# A nanobody against a gene transfer agent protein

Our target was a gene transfer agent protein from Alphaproteobacteria, possibly a single domain of it. The site was a helical stretch and the loop that follows it, and the binder was a nanobody of 120 residues.

Here is the target: MSVSRELQTAILNALVADAGVGALVGDRIYDGMPSNGQYPCITVGPTDSFNEDLACVDARTETVQLDVWSRDQGRMGPCKDICDAVKDALHLADITLTQHALIRIRTGGIRVFRDADGITAHGVVTVEADLEEING

And here is the starting design: QVQLVESGGGLVQPGGSLRLSCAASGFTFSDYNMTWVRQAPGKGPEWIAVIVGDKPAPRTDSTKGRFTISRDNAKNTLYLQMTSLKPEDTALYYCAKINLRSNEDGSSYRGPGTQVTVSS

Predicted structure:
Amino acid sequence: MSVSRELQTAILNALVADAGVGALVGDRIYDGMPSNGQYPCITVGPTDSFNEDLACVDARTETVQLDVWSRDQGRMGPCKDICDAVKDALHLADITLTQHALIRIRTGGIRVFRDADGITAHGVVTVEADLEEING
Amino acid sequence: QVQLVESGGGLVQPGGSLRLSCAASGFTFSDYNMTWVRQAPGKGPEWIAVIVGDKPAPRTDSTKGRFTISRDNAKNTLYLQMTSLKPEDTALYYCAKINLRSNEDGSSYRGPGTQVTVSS
């Protein structure tokens, strides 16, 4: 199993466990948008936003994109609130991986915009994790 | 096929205690995060607590310190220990499997629930 997929799952689990995120989205946290998904929710972003080139030495950086979705007649405030809760949750995250140690995790950026439908707000939260292989 | 069956509800006086159980089958129970949800008449669902792996996390302040989520993976069973019950805790309580995978619809995998009624 790739470290990128393992890290993605660990990040989603940290969000599921966080009370601040839960107060805003409930259990609507997914690895992609389900066919009958309800708002607001958090999903893992498009596949082309994953997997930077891997270093061949004992350290690597992984990037995970999270998408935040809300609907309040196009208002972006609720989406911004959820993005902030995600950032706070990951600041306190206790992430354990099988073959890597987490050196640090941080939010590389937050962007919020309105979708073409005029009613959905879309937030993009970029998460960067620095990892070191155990037993390199 | 996923099945979740709640039990342990009933009528209890204020200040009393109940332990709810949720028997799970049709999936590898230990691989999934689980949650307890309640729905009072005329109100929307309220996510009370979640268990991620074997680590519980409360999701609402009103039950924090009074309700405890736990699991027994050998018995495929989720529990909710409820103490210091109040009339506002009266609701239908159901367990749910948290589905993080997008390859299925977003339908909740949940049981029919067990009624908890707190009144004198």

The structures and binding effects I'll describe were all computed, with nothing measured: each verdict reflects how a predicted interface was rated. Numbering runs sequentially along each chain, without an antibody scheme.

## CDR3 along the target's helix and loop

Let's begin with S102L, in the binder's CDR3 loop. Ser102 lay against the target's Asp31 and Gly32, hydrogen bonding to Asp31 through both backbone and side chain. The variant ranked worse than the start. It could not be placed reliably on the target, so I can only suggest that leucine was too bulky.

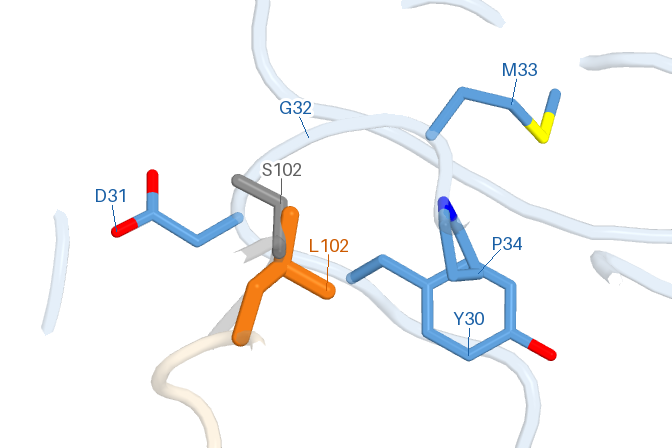
S102L near target Asp31 and Gly32, with the old side chain gray, the new one orange and target residues blue. Each close-up shows one of several predicted models, with close polar atoms joined by dashes; the description keeps to bonds found in a majority of the models.

Two positions back came L100Y. Leu100 made a backbone-to-backbone hydrogen bond with target Asp31. This variant ranked far better and became the best design so far. Tyrosine kept that bond, packed against target Leu12, Val16 and Ile29, and hydrogen bonded to the Asn13 side chain and the backbones of Leu12 and Asn13. Elsewhere, binder Ser102 reached target Pro34, while binder Val50 left target Val16. Tyrosine probably suited this spot by offering a ring to the hydrophobic residues and a hydroxyl to the helix.

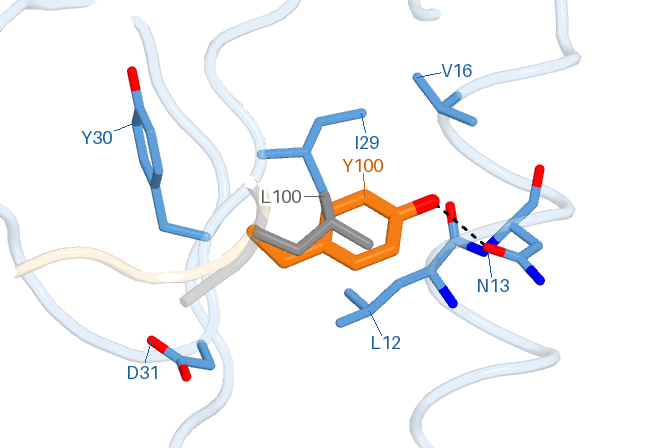
L100Y among target Leu12, Asn13, Val16, Ile29 and Asp31.

With Tyr100 carried forward, R101S replaced an arginine that formed a salt bridge with target Asp31. Predicted binding was about the same, and arginine stayed. Serine only grazed target Tyr30 and Asp31, suggesting that the bridge had been worth little.

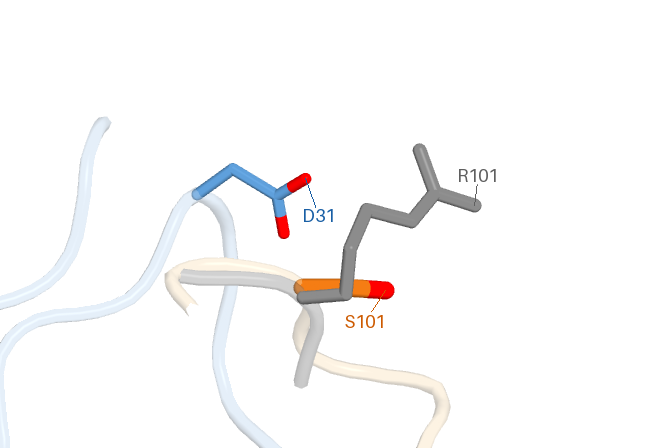
R101S beside target Asp31.

I98L moved the branch in a side chain that rested on target Val16. The result was a poorer predicted binder. Leucine lay against target Asp27 instead, and although binder Val50 regained target Val16, Tyr100 lost its hydrogen bonds to the helix. Isoleucine's shape may have helped seat the tyrosine.

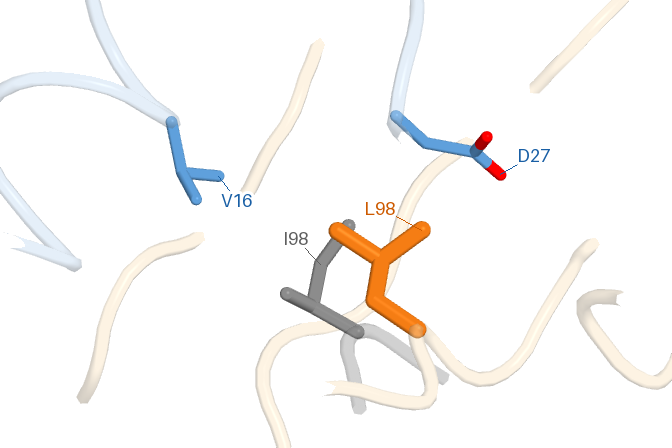
I98L with target Val16 and Asp27.

## CDR2 at the end of the helix

Over in CDR2, R59F replaced an arginine that touched target Gly22 and hydrogen bonded to the backbones of Val16 and Gly26. The variant was predicted to bind more tightly and took over as the best design so far. Phenylalanine spread across target Val16, Ala17, Asp18, Ala19 and Gly22, while binder Tyr100 added packing on target Asn13. This patch, rich in small side chains, apparently rewarded a flat ring more than arginine's hydrogen bonds.

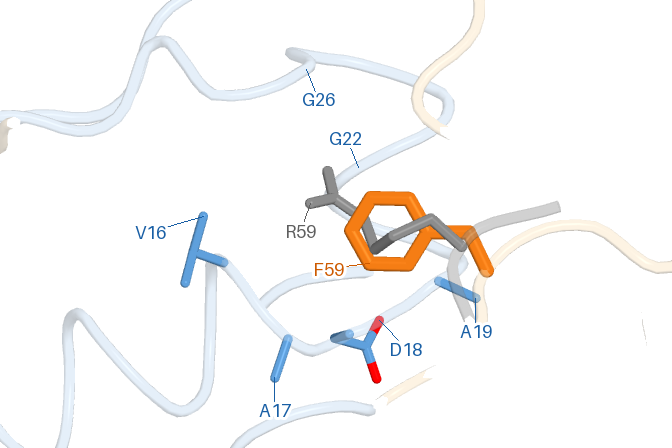
R59F with target Val16 through Ala19, Gly22 and Gly26.

## The middle of CDR3

Our reference now carried Tyr100 and Phe59. Y100L put leucine back in place of the tyrosine, which contacted target Leu12, Asn13, Val16, Ile29 and Asp31. It ranked far worse. No dependable complex emerged, but the result agreed with the earlier comparison of these two residues.

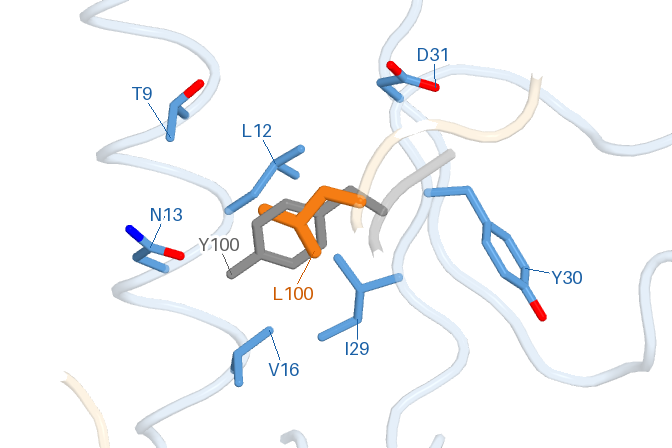
Y100L near target Leu12, Asn13, Val16 and Ile29.

Y100I exchanged the same tyrosine, with its packing and helix hydrogen bonds, for a beta-branched side chain. Predicted binding was far weaker. Isoleucine retained only the packing on target Leu12 and the backbone bond to Asp31, and binder Ser102 shifted from target Pro34 to Asp31. Hydrophobic character alone seemed insufficient.

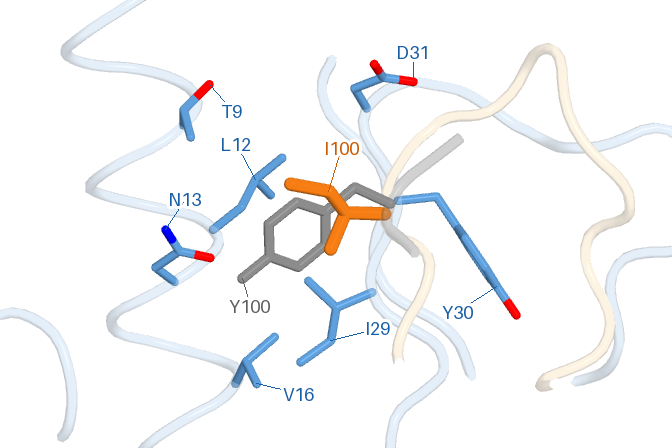
Y100I with target Leu12, Asn13, Val16 and Asp31.

Next door, R101T changed an arginine that by now only brushed target Asp31. The ranking hardly moved, and the change was not kept. Threonine packed on Asp31 while binder Ser102 lost target Pro34, so position 101 again looked tolerant.

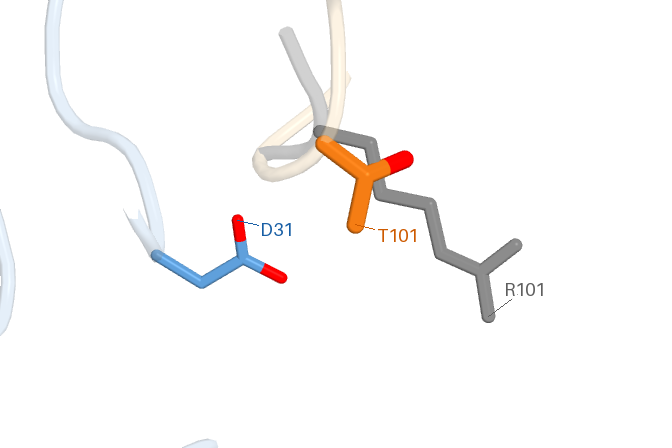
R101T next to target Asp31.

Y100H/S107W altered both the tyrosine bonded to the helix and a serine that skimmed target Tyr30. Together they made a far poorer predicted binder. Histidine held only target Leu12 and the Asp31 backbone, and tryptophan lay on target Asn36 and Gln38. The binder's Val52 gained target Ala17 and its Gly106 bonded to target Asn36, but its Ile98 slid from target Val16 to Asp27 and its Ser102 left target Pro34. This variant alone could not divide the blame.

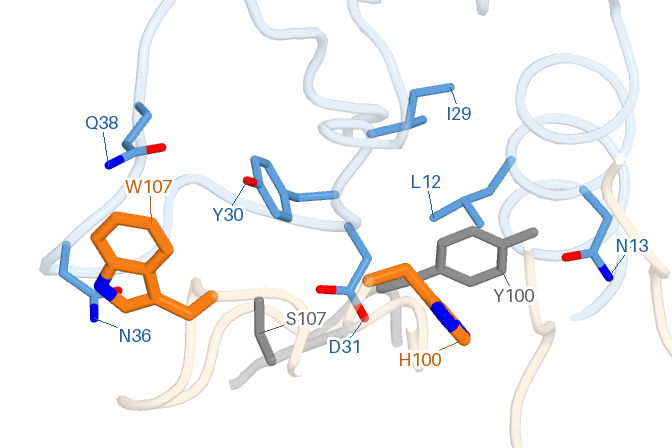
Y100H/S107W with target Leu12, Asn13, Asp31, Asn36 and Gln38.

Then came Y100H alone, putting a smaller ring where tyrosine spanned the target's helix and loop. It ranked worse, though less severely than the pair. Histidine made the same reduced contacts, and binder Ile98 and Ser102 shifted as before. The ring probably lacked tyrosine's reach, and Trp107 appeared to have deepened the pair's loss despite its added contacts.

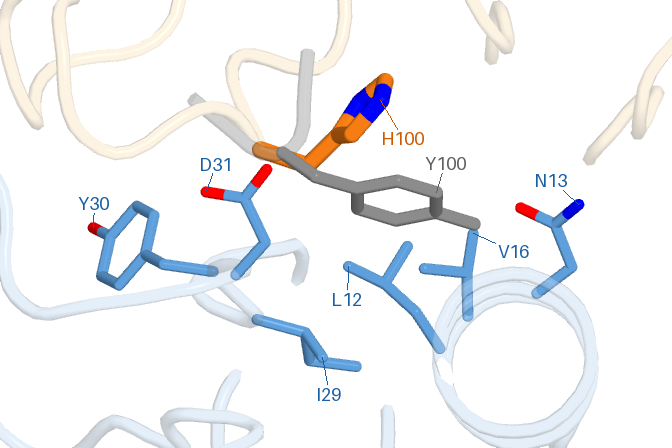
Y100H among target Leu12, Asn13, Val16, Ile29 and Asp31.

S102A removed the hydroxyl from a serine resting on target Pro34. This variant ranked level with the best design so far, which kept its serine. Alanine touched target Gly32 and bonded to Asp31 through its backbone, so the hydroxyl seemed dispensable.

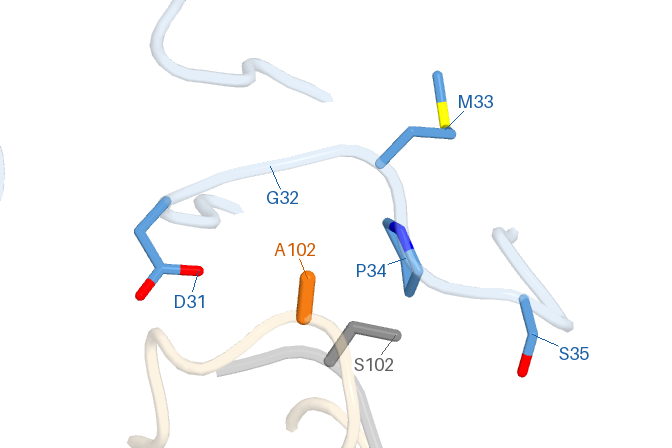
S102A along target Asp31 through Ser35.

N99M replaced an asparagine in only faint contact with target Ile29 and Tyr30. The variant was predicted to bind more weakly. Methionine merely grazed Ile29, and the contacts did not explain the loss.

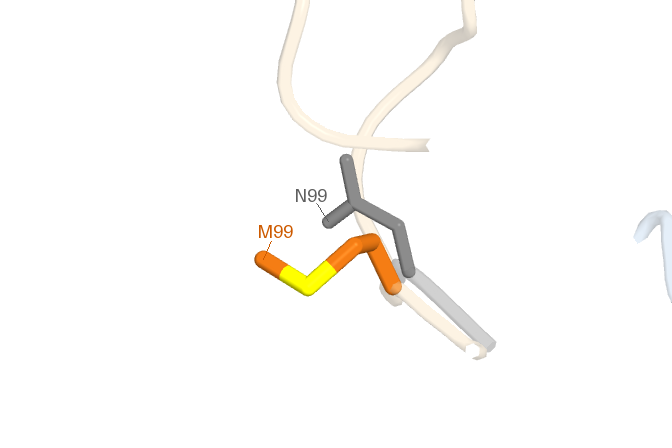
N99M, with no target residue near enough to be drawn.

Y100N put a short amide in place of the tyrosine that reached target Asn13 and Val16. It ranked far worse. Asparagine kept target Leu12 and the Asp31 backbone bond and added a bond to the Ile29 backbone, but the helix hydrogen bonds disappeared. Binder Ile98 and Ser102 shifted as they had with histidine, and binder Val52 gained target Ala17. Polarity without a long aromatic side chain apparently fell short too.

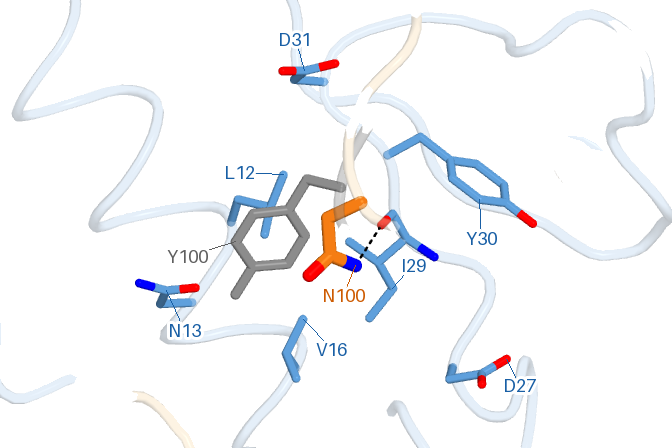
Y100N with target Leu12, Asn13, Val16, Ile29 and Asp31.

## The helix face and the loop around target Pro34

Back in CDR2, V52L lengthened a valine that sat against target Asn13. Predicted binding weakened greatly. Leucine kept Asn13 and added target Ala17, so the contacts gave no explanation, though the space may have favored valine's compact shape.

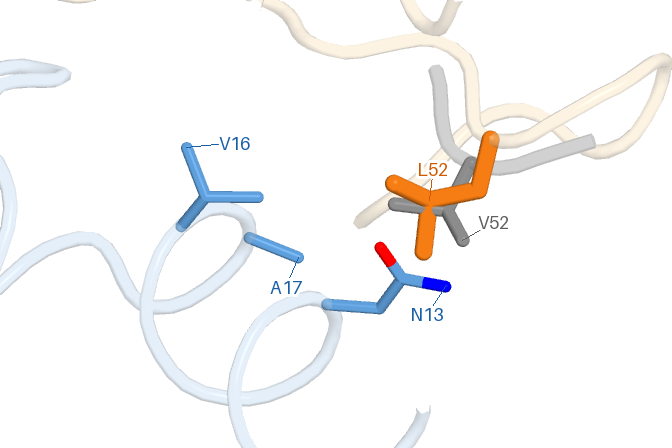
V52L facing target Asn13, Val16 and Ala17.

In CDR3, S102F put a large ring where serine touched target Pro34. This was a poorer predicted binder. Phenylalanine contacted target Tyr30, Pro34 and Asn36, while binder Phe59 lost target Gly22. Taken with leucine and alanine, it suggested that position 102 needed to stay small.

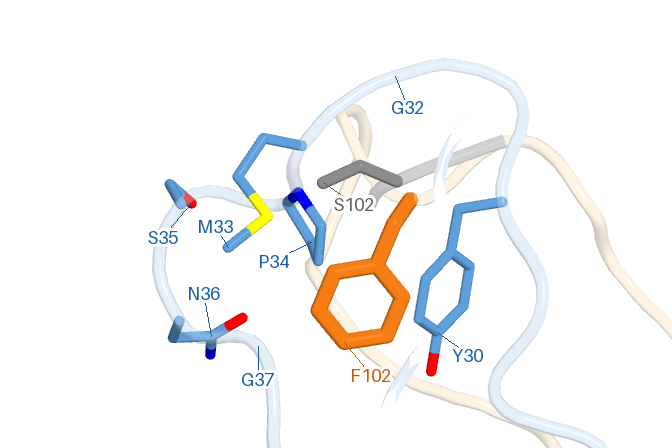
S102F near target Tyr30, Pro34 and Asn36.

V52R swapped the valine on target Asn13 for a long, charged side chain. It ranked far worse, and its placement on the target was uncertain. As with leucine, extra length may have been hard to fit against the helix.

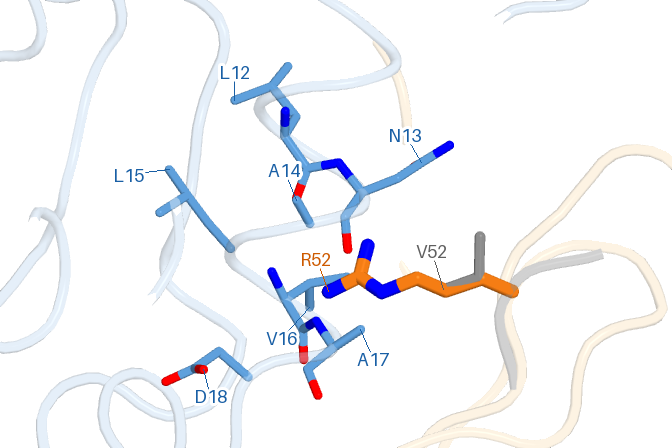
V52R laid onto the earlier design's pose, beside target Leu12 through Asp18.

## Around target Ala17 and Asp31

A57Y/R101D changed a CDR2 alanine resting on target Ala17 and the CDR3 arginine that brushed target Asp31. The pair ranked better, and both changes entered the best design so far. Tyr57 stayed on target Ala17, which binder Val52 now touched too, while Asp101 sat near the like-charged target Asp31. Fuller packing around Ala17 may have outweighed some repulsion, but neither change was tested alone.

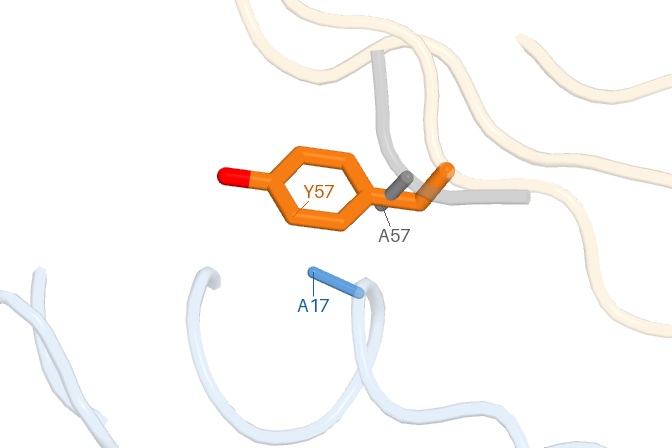
A57Y beside target Ala17.

From there, F59T/D101R replaced the ring covering target Ala17, Asp18, Ala19 and Gly22, along with the aspartate near target Asp31. This variant was predicted to bind more weakly. Threonine scarcely reached target Val16, Ala17 and Ala19, arginine only skimmed target Tyr30 and Asp31, and binder Val52 lost target Ala17. Given the earlier tolerance at position 101, I suspect the missing ring, though the pair could not establish that.

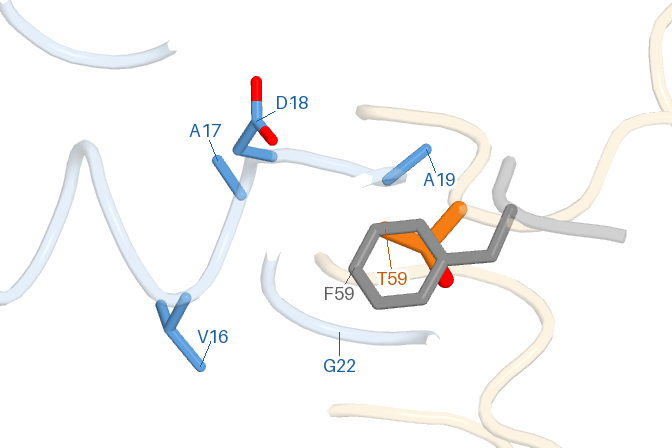
F59T with target Val16 through Ala19 and Gly22.

## The whole interface

The overall best design carried A57Y/R59F/L100Y/R101D. It ranked far better than the start, and its interface was predicted with confidence.

Here is its sequence: QVQLVESGGGLVQPGGSLRLSCAASGFTFSDYNMTWVRQAPGKGPEWIAVIVGDKPYPFTDSTKGRFTISRDNAKNTLYLQMTSLKPEDTALYYCAKINYDSNEDGSSYRGPGTQVTVSS

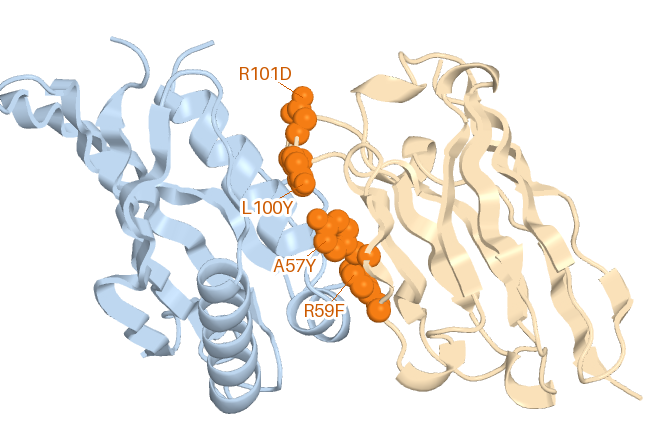
The final complex, with the target pale blue, the binder pale orange and side chains that differ from the start as orange spheres.

So what did this target want from a binder? Above all, the predictions favored tyrosine at position 100, packing against target Leu12, Val16 and Ile29 while hydrogen bonding to the helix. They also favored phenylalanine at 59, over the patch from target Ala17 to Gly22, and Tyr57 with Asp101 as a pair. Binder Asn33 bonded to target Asn13, and framework Trp47 lay on target Gly26 and Asp27, but neither was varied.

Around those contacts, the predictions favored keeping the binder's beta-branched Val52 and Ile98, its Asn99, and a small serine or alanine at 102, while position 101 was permissive. They argued against smaller or nonaromatic substitutes for Tyr100, against bulk at 52 or 102, and probably against tryptophan at 107, even where the larger side chain touched more of the target.